The target is an RGA2-like disease resistance protein from Prunus, or possibly one domain of it. The binder is an antibody Fv.

Target sequence: MVALPEWFQGAANTLQLLFIARCENLEALPEWLRSFISLTKLIIRGCQKLSSLPEGMRSLTSLRDLRIENCLGLERRCQRDIGEDWPKISHVPHVSFHLFD

Starting antibody: VH: EVQLQESGPSLVKPSQTLSLTCSVTGDSITRDLWSWIRKFPGNKLEYMGYIYSSGGTYYHPSLKSRISITRDTSKNQYYLQLNSVTTEDTATYYCARGYGLYWGQGTSVTVSS VL: DIVLTQSPATLSVTPGDSVSLSCRASQSVGKNLHWYQQKSHESPRLLIKYTSTSMSGIPSRFSGSGSGTDFTLSINSVETEDFGMYFCQQNRGNPLTFGGGTKLEIK

Structure prediction before any mutation:
């Protein structure tokens, strides 16, 4: 999945879980991700071309769990305290990384 | 302030298992990933592997058949086990937060009969 | 594996000289190139992350530049405390790799 269709944005303010998986050609998450104000859990898995998080991540103040799996570029950029994207997610209580075979 | 300290034997015989402990203070080992890195004679550095906050691991391909990284979250420690050592495993072994933000003091390990 | 080649292997200088240390990658690492300093009897210390971002507390005489495959650590007006080993390290891909190091020593 790469981009939410316009009609999906109308449901964005009630969605609590978003799972983005196997989006091999996805290079960026969109800035309108900030619209997901009720989101408590975000899982990004197998999105190898993602190299950064959008600034809109700062607006996801309800986010409690961020799980980044098999996304090596994001793993490197989101390293706690020193990653260049860490400030965008430092408000999230549980940020985890996984690398599966 | 995060501090890491390696402990374990300084001398191991060939074919034995090298076991090291990293004791971490000032942060929980469940909040980041934690690495084992070694420095060979001649100043070559090598990442051996790391353990994620989830408990999952990554191992250097050349070591995968004989390395194990584990942890005990109640003691805030993580461990290196390297089986079937040879003299080529003689090195200074470091534990580190992340890919190298903070390093332990290092512990020198000699593999010799 | 991504091989990092550092040159020169040894750089002999007088305090006050300005120097550049080279790191070349066997394939592009983008900006995922980091510099470490290791003085005698100490553990490595991260100096520069992501090519050019200095860590907190690192003297301003250290700076990094480059992208892709060619990277430089510059030290303006070397001080006596700067002598030691310098390693580049990439985290673009697994396995993570270090360069072979450059020894900065007093002339």
């Amino acid at each position: 999945m790469v981009a939410l269709p316009e009609w999906f944005q109308g449901a964005a303010n009630t969605l609590q879980l978003l799972f983005i998986a196997r989006c091999e050609n996805l290079e960026a998450l969109p800035e309108w991700l900030r619209s997901f104000i009720s989101l408590t859990k975000l899982i990004i898995r197998g999105c190898q071309k993602l190299s950064s998080l959008p600034e809109g991540m700062r607006s996801l103040t309800s986010l409690r769990d961020l799980r980044i799996e098999n996304c090596l570029g994001l793993e490197r950029r989101c390293q706690r305290d020193i990653g260049e994207d860490w400030p965008k997610i430092s408000h999230v209580p549980h940020v985890s990384f996984h690398l599966f075979d | 302030e995060v501090q890491l300290q390696e402990s374990g034997p300084s001398l191991v015989k060939p074919s034995q298992t090298l076991s090291l402990t990293c004791s971490v203070t000032g942060d929980s080992i469940t909040r980041d990933l934690w690495s084992w890195i070694r420095k060979f004679p001649g100043n070559k550095l090598e990442y051996m592997g790391y353990i994620y906050s989830s408990g999952g691991t990554y191992y250097h391909p050349s070591l995968k058949s004989r390395i194990s990284i584990t942890r005990d979250t109640s003691k805030n420690q993580y461990y290196l086990q390297l089986n079937s050592v040879t003299t080529e495993d003689t090195a200074t072994y470091y534990c580190a937060r992340g890919y190298g933000l903070y390093w332990g003091q290092g512990t020198s390990v000699t593999v010799s009969s | 594996d991504i091989v990092l080649t550092q040159s020169p292997a040894t750089l002999s200088v007088t305090p006050g000289d300005s120097v550049s240390l080279s790191c070349r990658a066997s394939q592009s690492v983008g900006k995922n190139l980091h510099w470490y300093q290791q003085k005698s009897h100490e553990s490595p210390r991260l100096l520069i992350k992501y090519t050019s971002t200095s860590m907190s507390g690192i003297p301003s005489r250290f700076s990094g530049s480059g992208s892709g495959t060619d990277f430089t650590l510059s030290i303006n007006s070397v001080e006596t405390e700067d002598f030691g080993m310098y390693f580049c390290q990439q985290n673009r891909g697994n396995p993570l790799t270090f360069g072979g190091g450059t020894k900065l020593e007093i002339k």

The site spans helical residues L72, E75 and R76, loop residues from Q79 to E84, and a stretch from H94 to L99 that is mostly strand. Antibody residues carry H: (heavy) or L: (light), target residues have no prefix, and numbering is sequential along each chain.

All structures and binding effects here are computed, not measured. Each candidate is compared with the parent, the best design so far.

## Candidate 1

Q: In CDR-H2, H:Y50 hydrogen-bonds to R76, while H:Y52 hydrogen-bonds to E75 and lies against F97 and L99. What do H:Y50D and H:Y52V do?

A: The candidate scores below the parent. The aspartate forms a salt bridge with R76, and the valine meets L72, E75 and R76. But the pose shifts, and H:D27 loses its salt bridge to R80. The new contacts probably cannot make up for those lost.

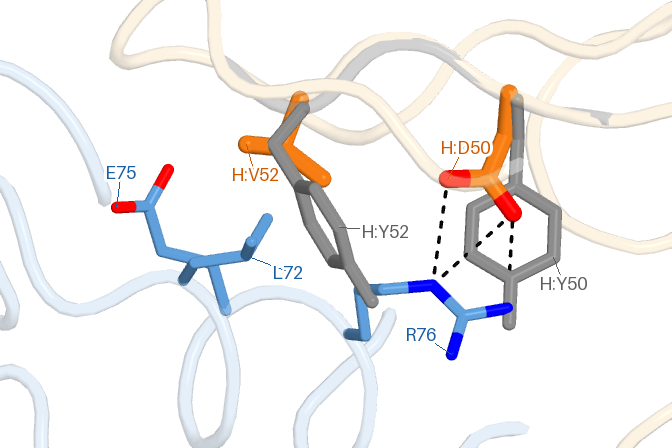
H:Y50D and H:Y52V near L72, E75 and R76, with the old binder laid onto the new pose (old side chains gray, new orange, target blue). Dashes in these pictures mark polar contacts in a single prediction; a bond that most other predictions lack is treated as absent in the text.

## Candidate 2

Q: H:D27 pairs with R80, framework residue L:K49 hydrogen-bonds to the I82 backbone, and L:G93 grazes L72 and R76. How do H:D27E, L:K49R and L:G93W fare?

A: Predicted affinity is far lower, and no reliable pose emerges. The first two mutations preserve charge, so the bulky tryptophan is a natural suspect, though it is not tested alone.

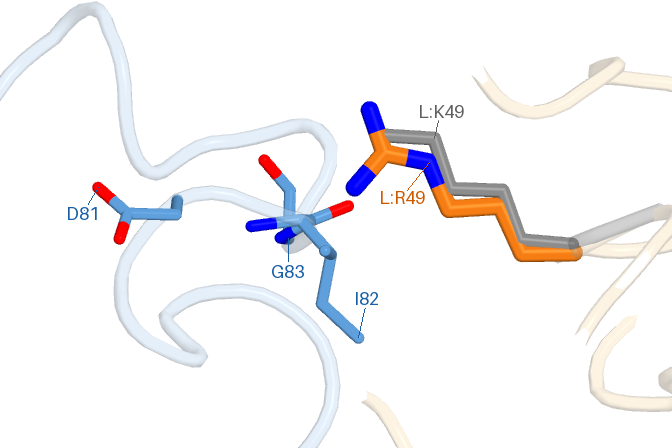
L:K49R overlaid on the parent's pose, near D81, I82 and G83.

## Candidate 3

Q: H:S53 brushes the V95–F97 strand, L:Y50 bonds to the R76 backbone and rests on G83 and E84, and L:G93 sits by R76. What about H:S53G, L:Y50E and L:G93R?

A: This one scores far below the parent, with its placement uncertain. Like charges may be responsible: glutamate would land near E84, and arginine near R76.

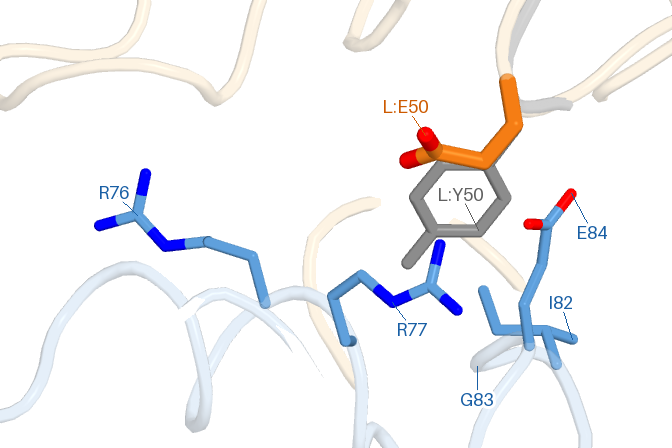
L:Y50E overlaid on the parent's pose, near R76, G83 and E84.

## Candidate 4

Q: H:Y52 spans E75, F97 and L99, and H:L101 in CDR-H3 leans on I82. What follows from H:Y52H and H:L101R?

A: Much lower predicted affinity, without a dependable pose. Histidine may lack the tyrosine's reach, and arginine would bring charge into a hydrophobic contact.

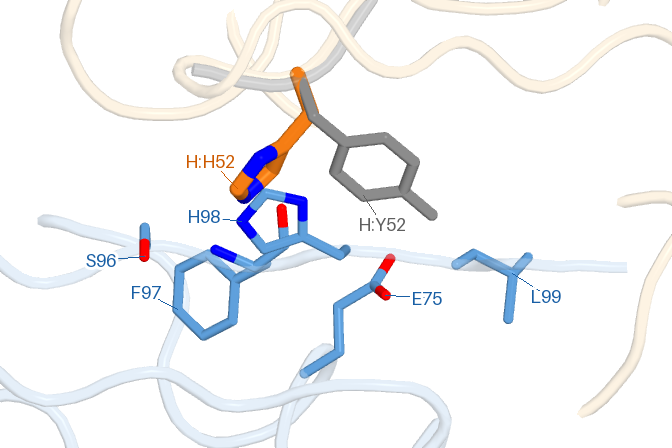
H:Y52H overlaid on the parent's pose, near E75, F97 and L99.

## Candidate 5

Q: H:L101 touches I82, and L:N91 lies against R76, bonding to it through its own backbone. How do H:L101W and L:N91Q compare?

A: They score well below the parent, and the complex cannot be placed with confidence. Both side chains grow, so crowding is plausible.

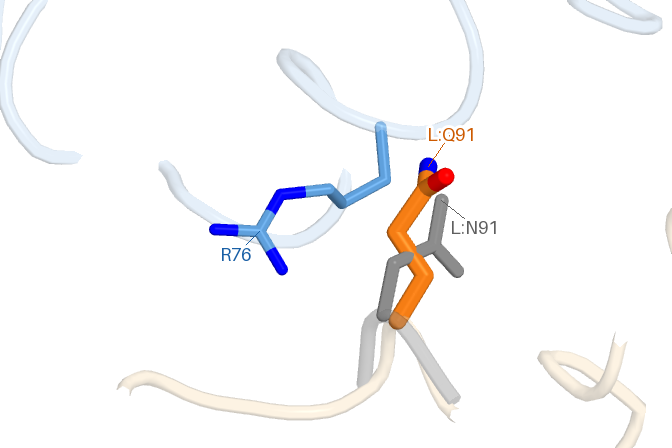
L:N91Q overlaid on the parent's pose, next to R76.

## Candidate 6

Q: H:S53 only skims V95–F97, and L:T53 only skims E84. What happens with H:S53R and L:T53N?

A: Predicted affinity is much lower, and the pose is unreliable. Such faint original contacts do not explain the loss, though serine may simply fit beside the strand better than its replacements.

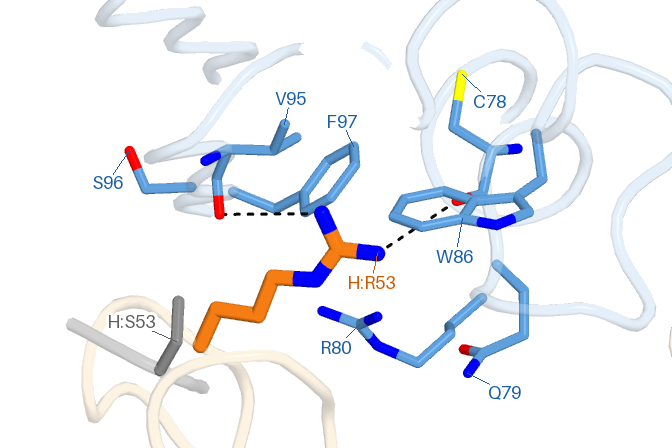
H:S53R with target residues including R80, V95, S96 and F97.

## Candidate 7

Q: H:Y50 hydrogen-bonds to R76. H:Y99 bonds to E75 and R76 and lies along R76 and Q79. Where do H:Y50R and H:Y99L lead?

A: To a score far below the parent's, with no trustworthy pose. Leucine's side chain offers neither a ring nor hydrogen bonds, which may matter, but the mutations cannot be judged separately.

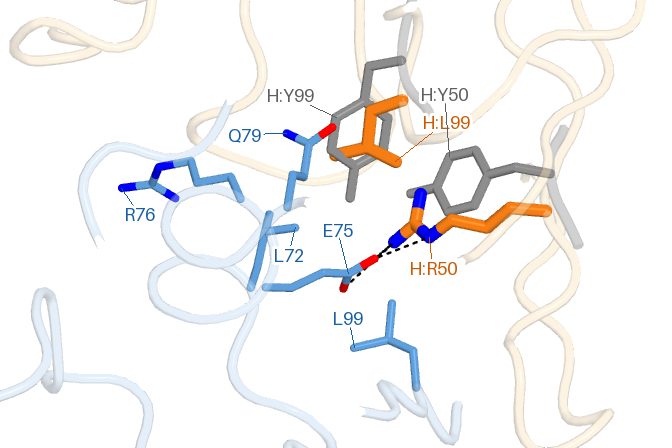
H:Y99L and H:Y50R near E75, R76 and Q79.

## Candidate 8

Q: H:Y52 and H:Y99 both hydrogen-bond to E75 and cover neighboring residues. What do H:Y52G and H:Y99E bring?

A: Predicted affinity is far lower, and the binding mode is unresolved. Removing both rings probably strips away packing, and the new glutamate may repel E75.

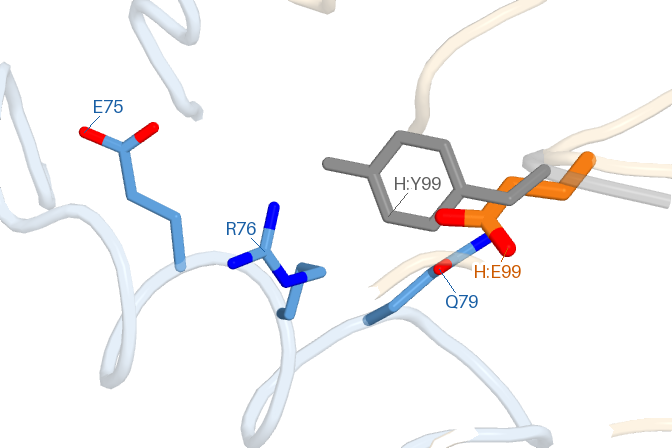
H:Y99E near E75, R76 and Q79.

## Candidate 9

Q: H:R31 presses against the like-charged R80, H:S54 hydrogen-bonds to H98, and L:G93 lightly contacts L72 and R76. How do H:R31K, H:S54Y and L:G93V score?

A: Far below the parent, with no credible pose. Lysine keeps the positive charge near R80, and the other two mutations add bulk where room may be scarce.

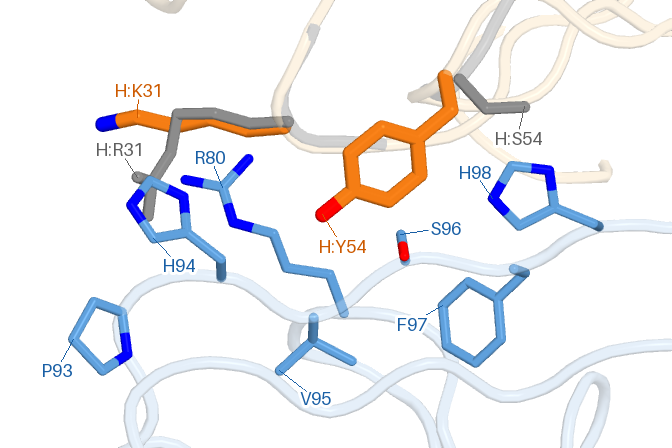
H:S54Y and H:R31K overlaid on the parent's pose, near R80 and P93–H98.

## Candidate 10

Q: H:S53 borders the strand, H:R97 forms a salt bridge with D81 close to R80, and L:N91 contacts R76. What is the effect of H:S53H, H:R97E and L:N91E?

A: The score falls well below the parent's, and the pose is in doubt. Reversing the charge at H:97 might suit R80, but would likely turn attraction to D81 into repulsion.

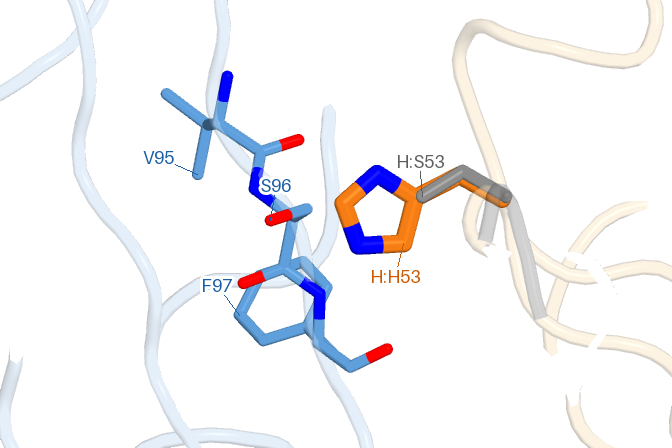
H:S53H overlaid on the parent's pose, beside V95, S96 and F97.

## Candidate 11

Q: H:R31 abuts R80, H:G56 has no lasting target contact, and L:Y50 reaches the R76 backbone, G83 and E84. What comes of H:R31Y, H:G56S and L:Y50L?

A: The candidate scores above the parent and replaces it. H:Y31 settles against H94, H:S56 hydrogen-bonds to the L99 backbone, and L:L50 retains contact with E84. H:D32 also gains a backbone-to-backbone bond with V95.

Relieving repulsion at R80 and gripping the strand probably outweigh the lost salt bridges to R80 and D81, though no single mutation can take the credit.

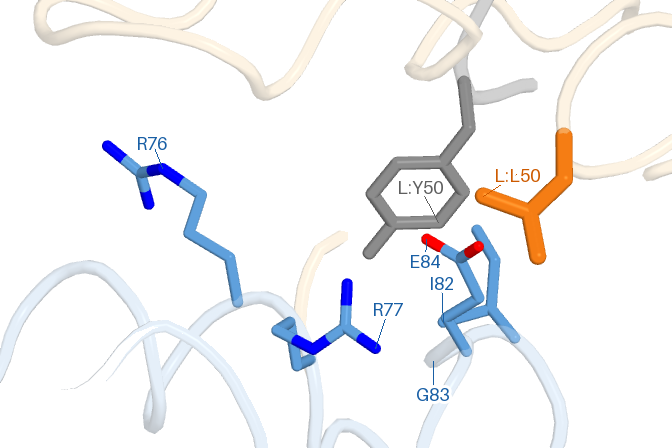
L:Y50L near R76, G83 and E84.

## Candidate 12

Q: H:Y99 bonds to E75 and R76 and covers R76 and Q79, while L:R92 just reaches R76. How do H:Y99W and L:R92E perform?

A: Predicted affinity is higher, and both mutations carry forward. Tryptophan still covers R76 and Q79, without the tyrosine's hydrogen bonds. L:E92 bonds to R76 through its own backbone, while L:N91 loses its equivalent bond. Swapping positive charge for negative beside R76 is a plausible source of the gain.

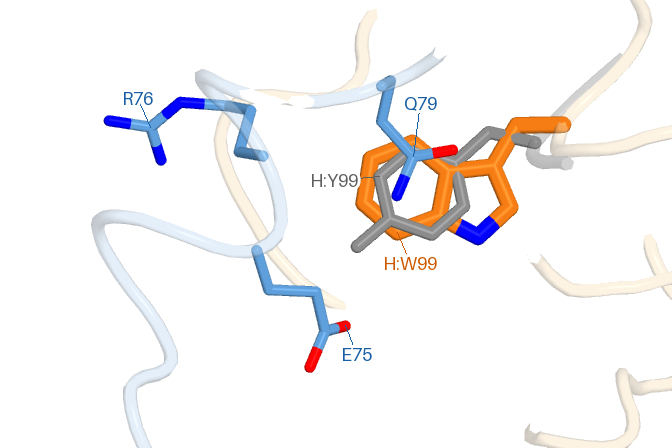
H:Y99W near E75, R76 and Q79.

## Candidate 13

Q: H:Y50 now lacks a stable target contact, and H:W99 rests on R76 and Q79. What do H:Y50R and the reversion H:W99Y do?

A: Scoring above the parent, this candidate takes its place. H:R50 forms a salt bridge with E75, and the restored tyrosine hydrogen-bonds to E75 again, so better pairing of that glutamate is the likely reason.

Candidate 7 also carried H:Y50R, but with leucine at H:99 and an earlier parent. The arginine's value may depend on its neighbors.

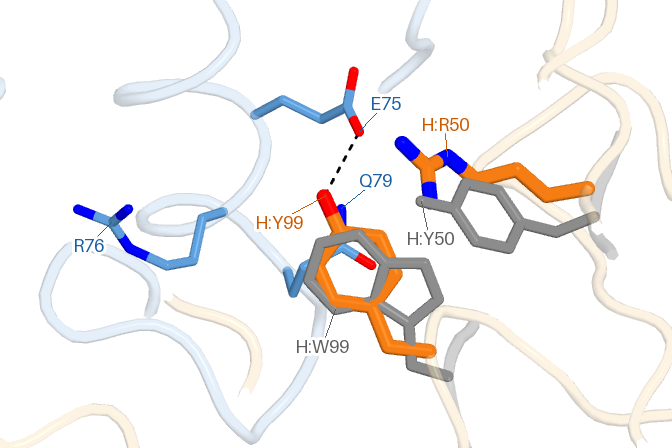
H:W99Y and H:Y50R near E75, R76 and Q79.

## Candidate 14

Q: In CDR-H1, H:Y31 lies on H94 and V95, and H:L33 on E75 and F97. What happens with H:Y31L and H:L33F?

A: Predicted affinity is far lower, with no convincing pose. Leucine may cover the strand less well than a flat ring, and phenylalanine may overfill the space between helix and strand.

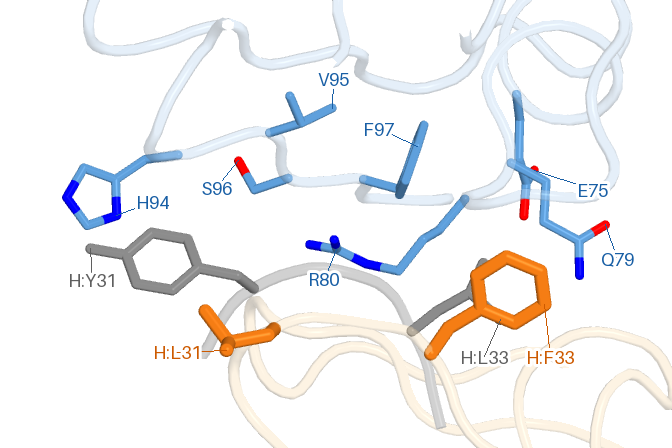
H:L33F and H:Y31L near E75, H94, V95 and F97.

## Candidate 15

Q: L:L50 rests on E84, and L:N94 makes glancing contact with L72. How do L:L50V and L:N94T fare?

A: They score below the parent. Valine still meets E84, but threonine has no consistent contact, and a salt bridge from L:E92 to R76 disappears. A small change in CDR-L3 may be disturbing that charge pair.

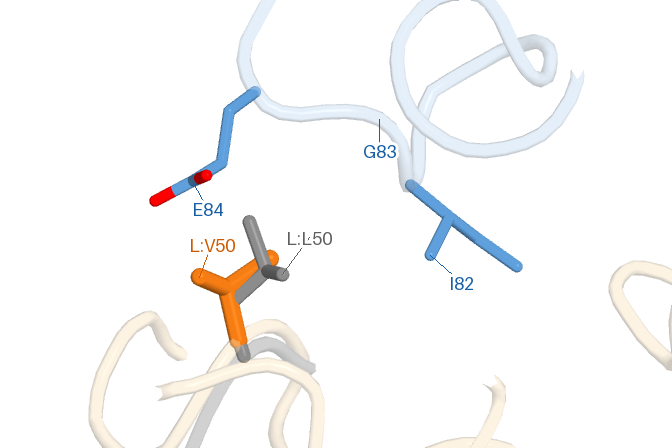
L:L50V near I82, G83 and E84.

## Candidate 16

Q: H:Y52 and H:Y99 each bond to E75, with the first also covering F97–L99 and the second R76 and Q79. What about H:Y52V and H:Y99D?

A: Predicted affinity ends up much lower. Valine keeps F97 and L99, and aspartate hydrogen-bonds to Q79, but neither holds E75. H:L101 also leaves I82. Extra strand contacts from CDR-H2 apparently cannot offset the weaker grip on the helix.

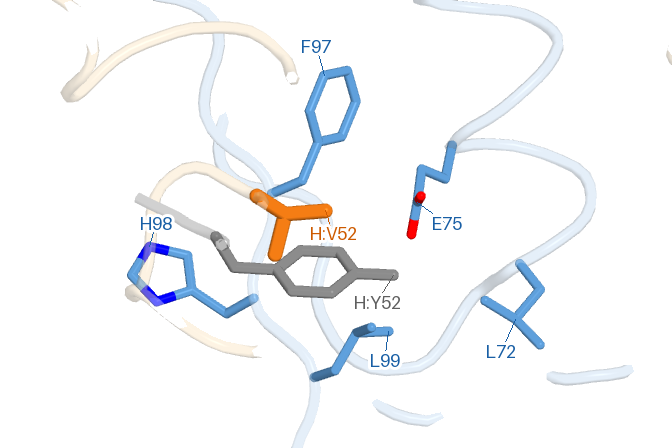
H:Y52V near E75, F97, H98 and L99.

## Candidate 17

Q: H:D32 forms a salt bridge with R80 and a backbone bond with V95, while H:T57 grazes L99. Where do H:D32Y and H:T57D land?

A: Far below the parent, without a well-defined pose. Tyrosine cannot replace the charge pair with R80, and its size may disrupt the backbone bond.

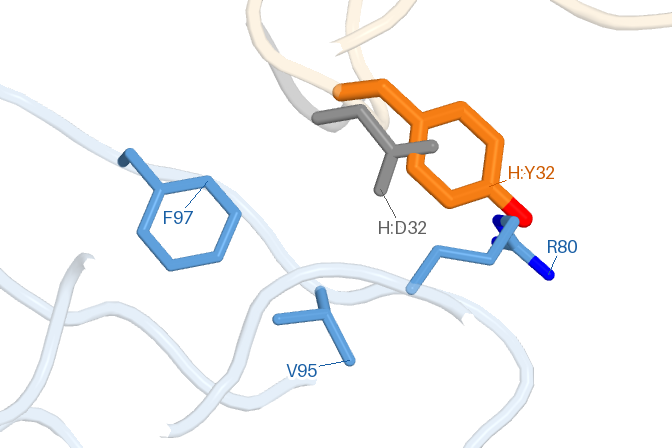
H:D32Y overlaid on the parent's pose, near R80, V95 and F97.

## Candidate 18

Q: H:S54 sits against H98, and H:L101 against R80, D81 and I82. What do H:S54G and H:L101I change?

A: Predicted affinity is higher, and both mutations are kept. Glycine only brushes F97 and H98, while isoleucine packs against D81 and I82. These contacts do not explain the gain. Glycine's flexibility may help neighboring H:S53 lie along the strand, where it bonds to the F97 backbone.

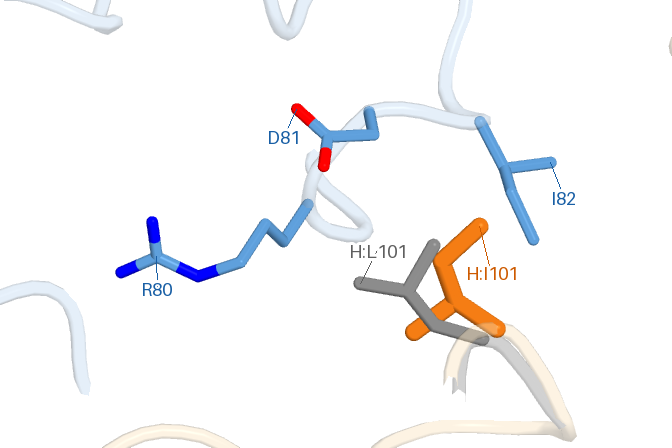
H:L101I near R80, D81 and I82.

## The overall best

Candidate 18 scores far above the starting antibody, with a confidently predicted interface. It carries H:R31Y, H:Y50R, H:S54G, H:G56S, H:L101I, L:Y50L and L:R92E.

Final antibody: VH: EVQLQESGPSLVKPSQTLSLTCSVTGDSITYDLWSWIRKFPGNKLEYMGRIYSGGSTYYHPSLKSRISITRDTSKNQYYLQLNSVTTEDTATYYCARGYGIYWGQGTSVTVSS VL: DIVLTQSPATLSVTPGDSVSLSCRASQSVGKNLHWYQQKSHESPRLLIKLTSTSMSGIPSRFSGSGSGTDFTLSINSVETEDFGMYFCQQNEGNPLTFGGGTKLEIK

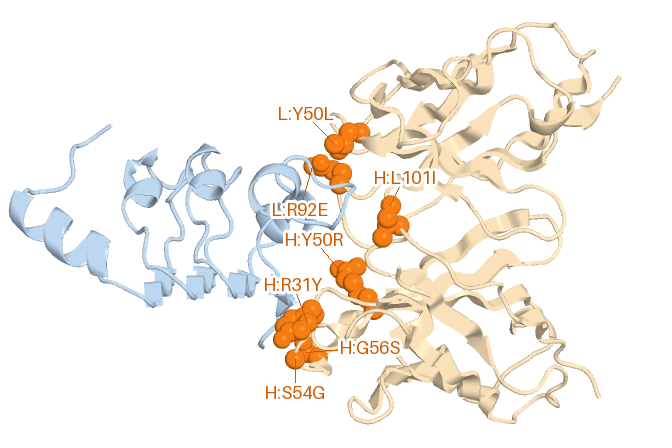
The final complex, with the target pale blue, the binder pale orange and side chains that differ from the start as orange spheres.

## What this target wants

The predictions favor complementary charges: arginine at H:50 for E75, aspartates at H:27 and H:32 for R80, and glutamate at L:92 near R76. They also favor aromatic rings at H:52 and H:99. Tyrosines there both cover the surface and hydrogen-bond to E75, although tryptophan is tolerated at H:99.

Along H94–L99, the favored design combines packing from H:Y31 and H:L33 with hydrogen bonds to the target's backbone from H:D32, H:S53 and H:S56, and keeps H:54 small. Medium aliphatic side chains suit H:101, against I82, and L:50, against E84.

The predictions disfavor losing the rings at H:52 or H:99, replacing H:S53, adding bulk at L:93 or H:101, and putting acids at H:99 or L:50, near the target's glutamates. Since every mutation is tested alongside others, these preferences remain inferences.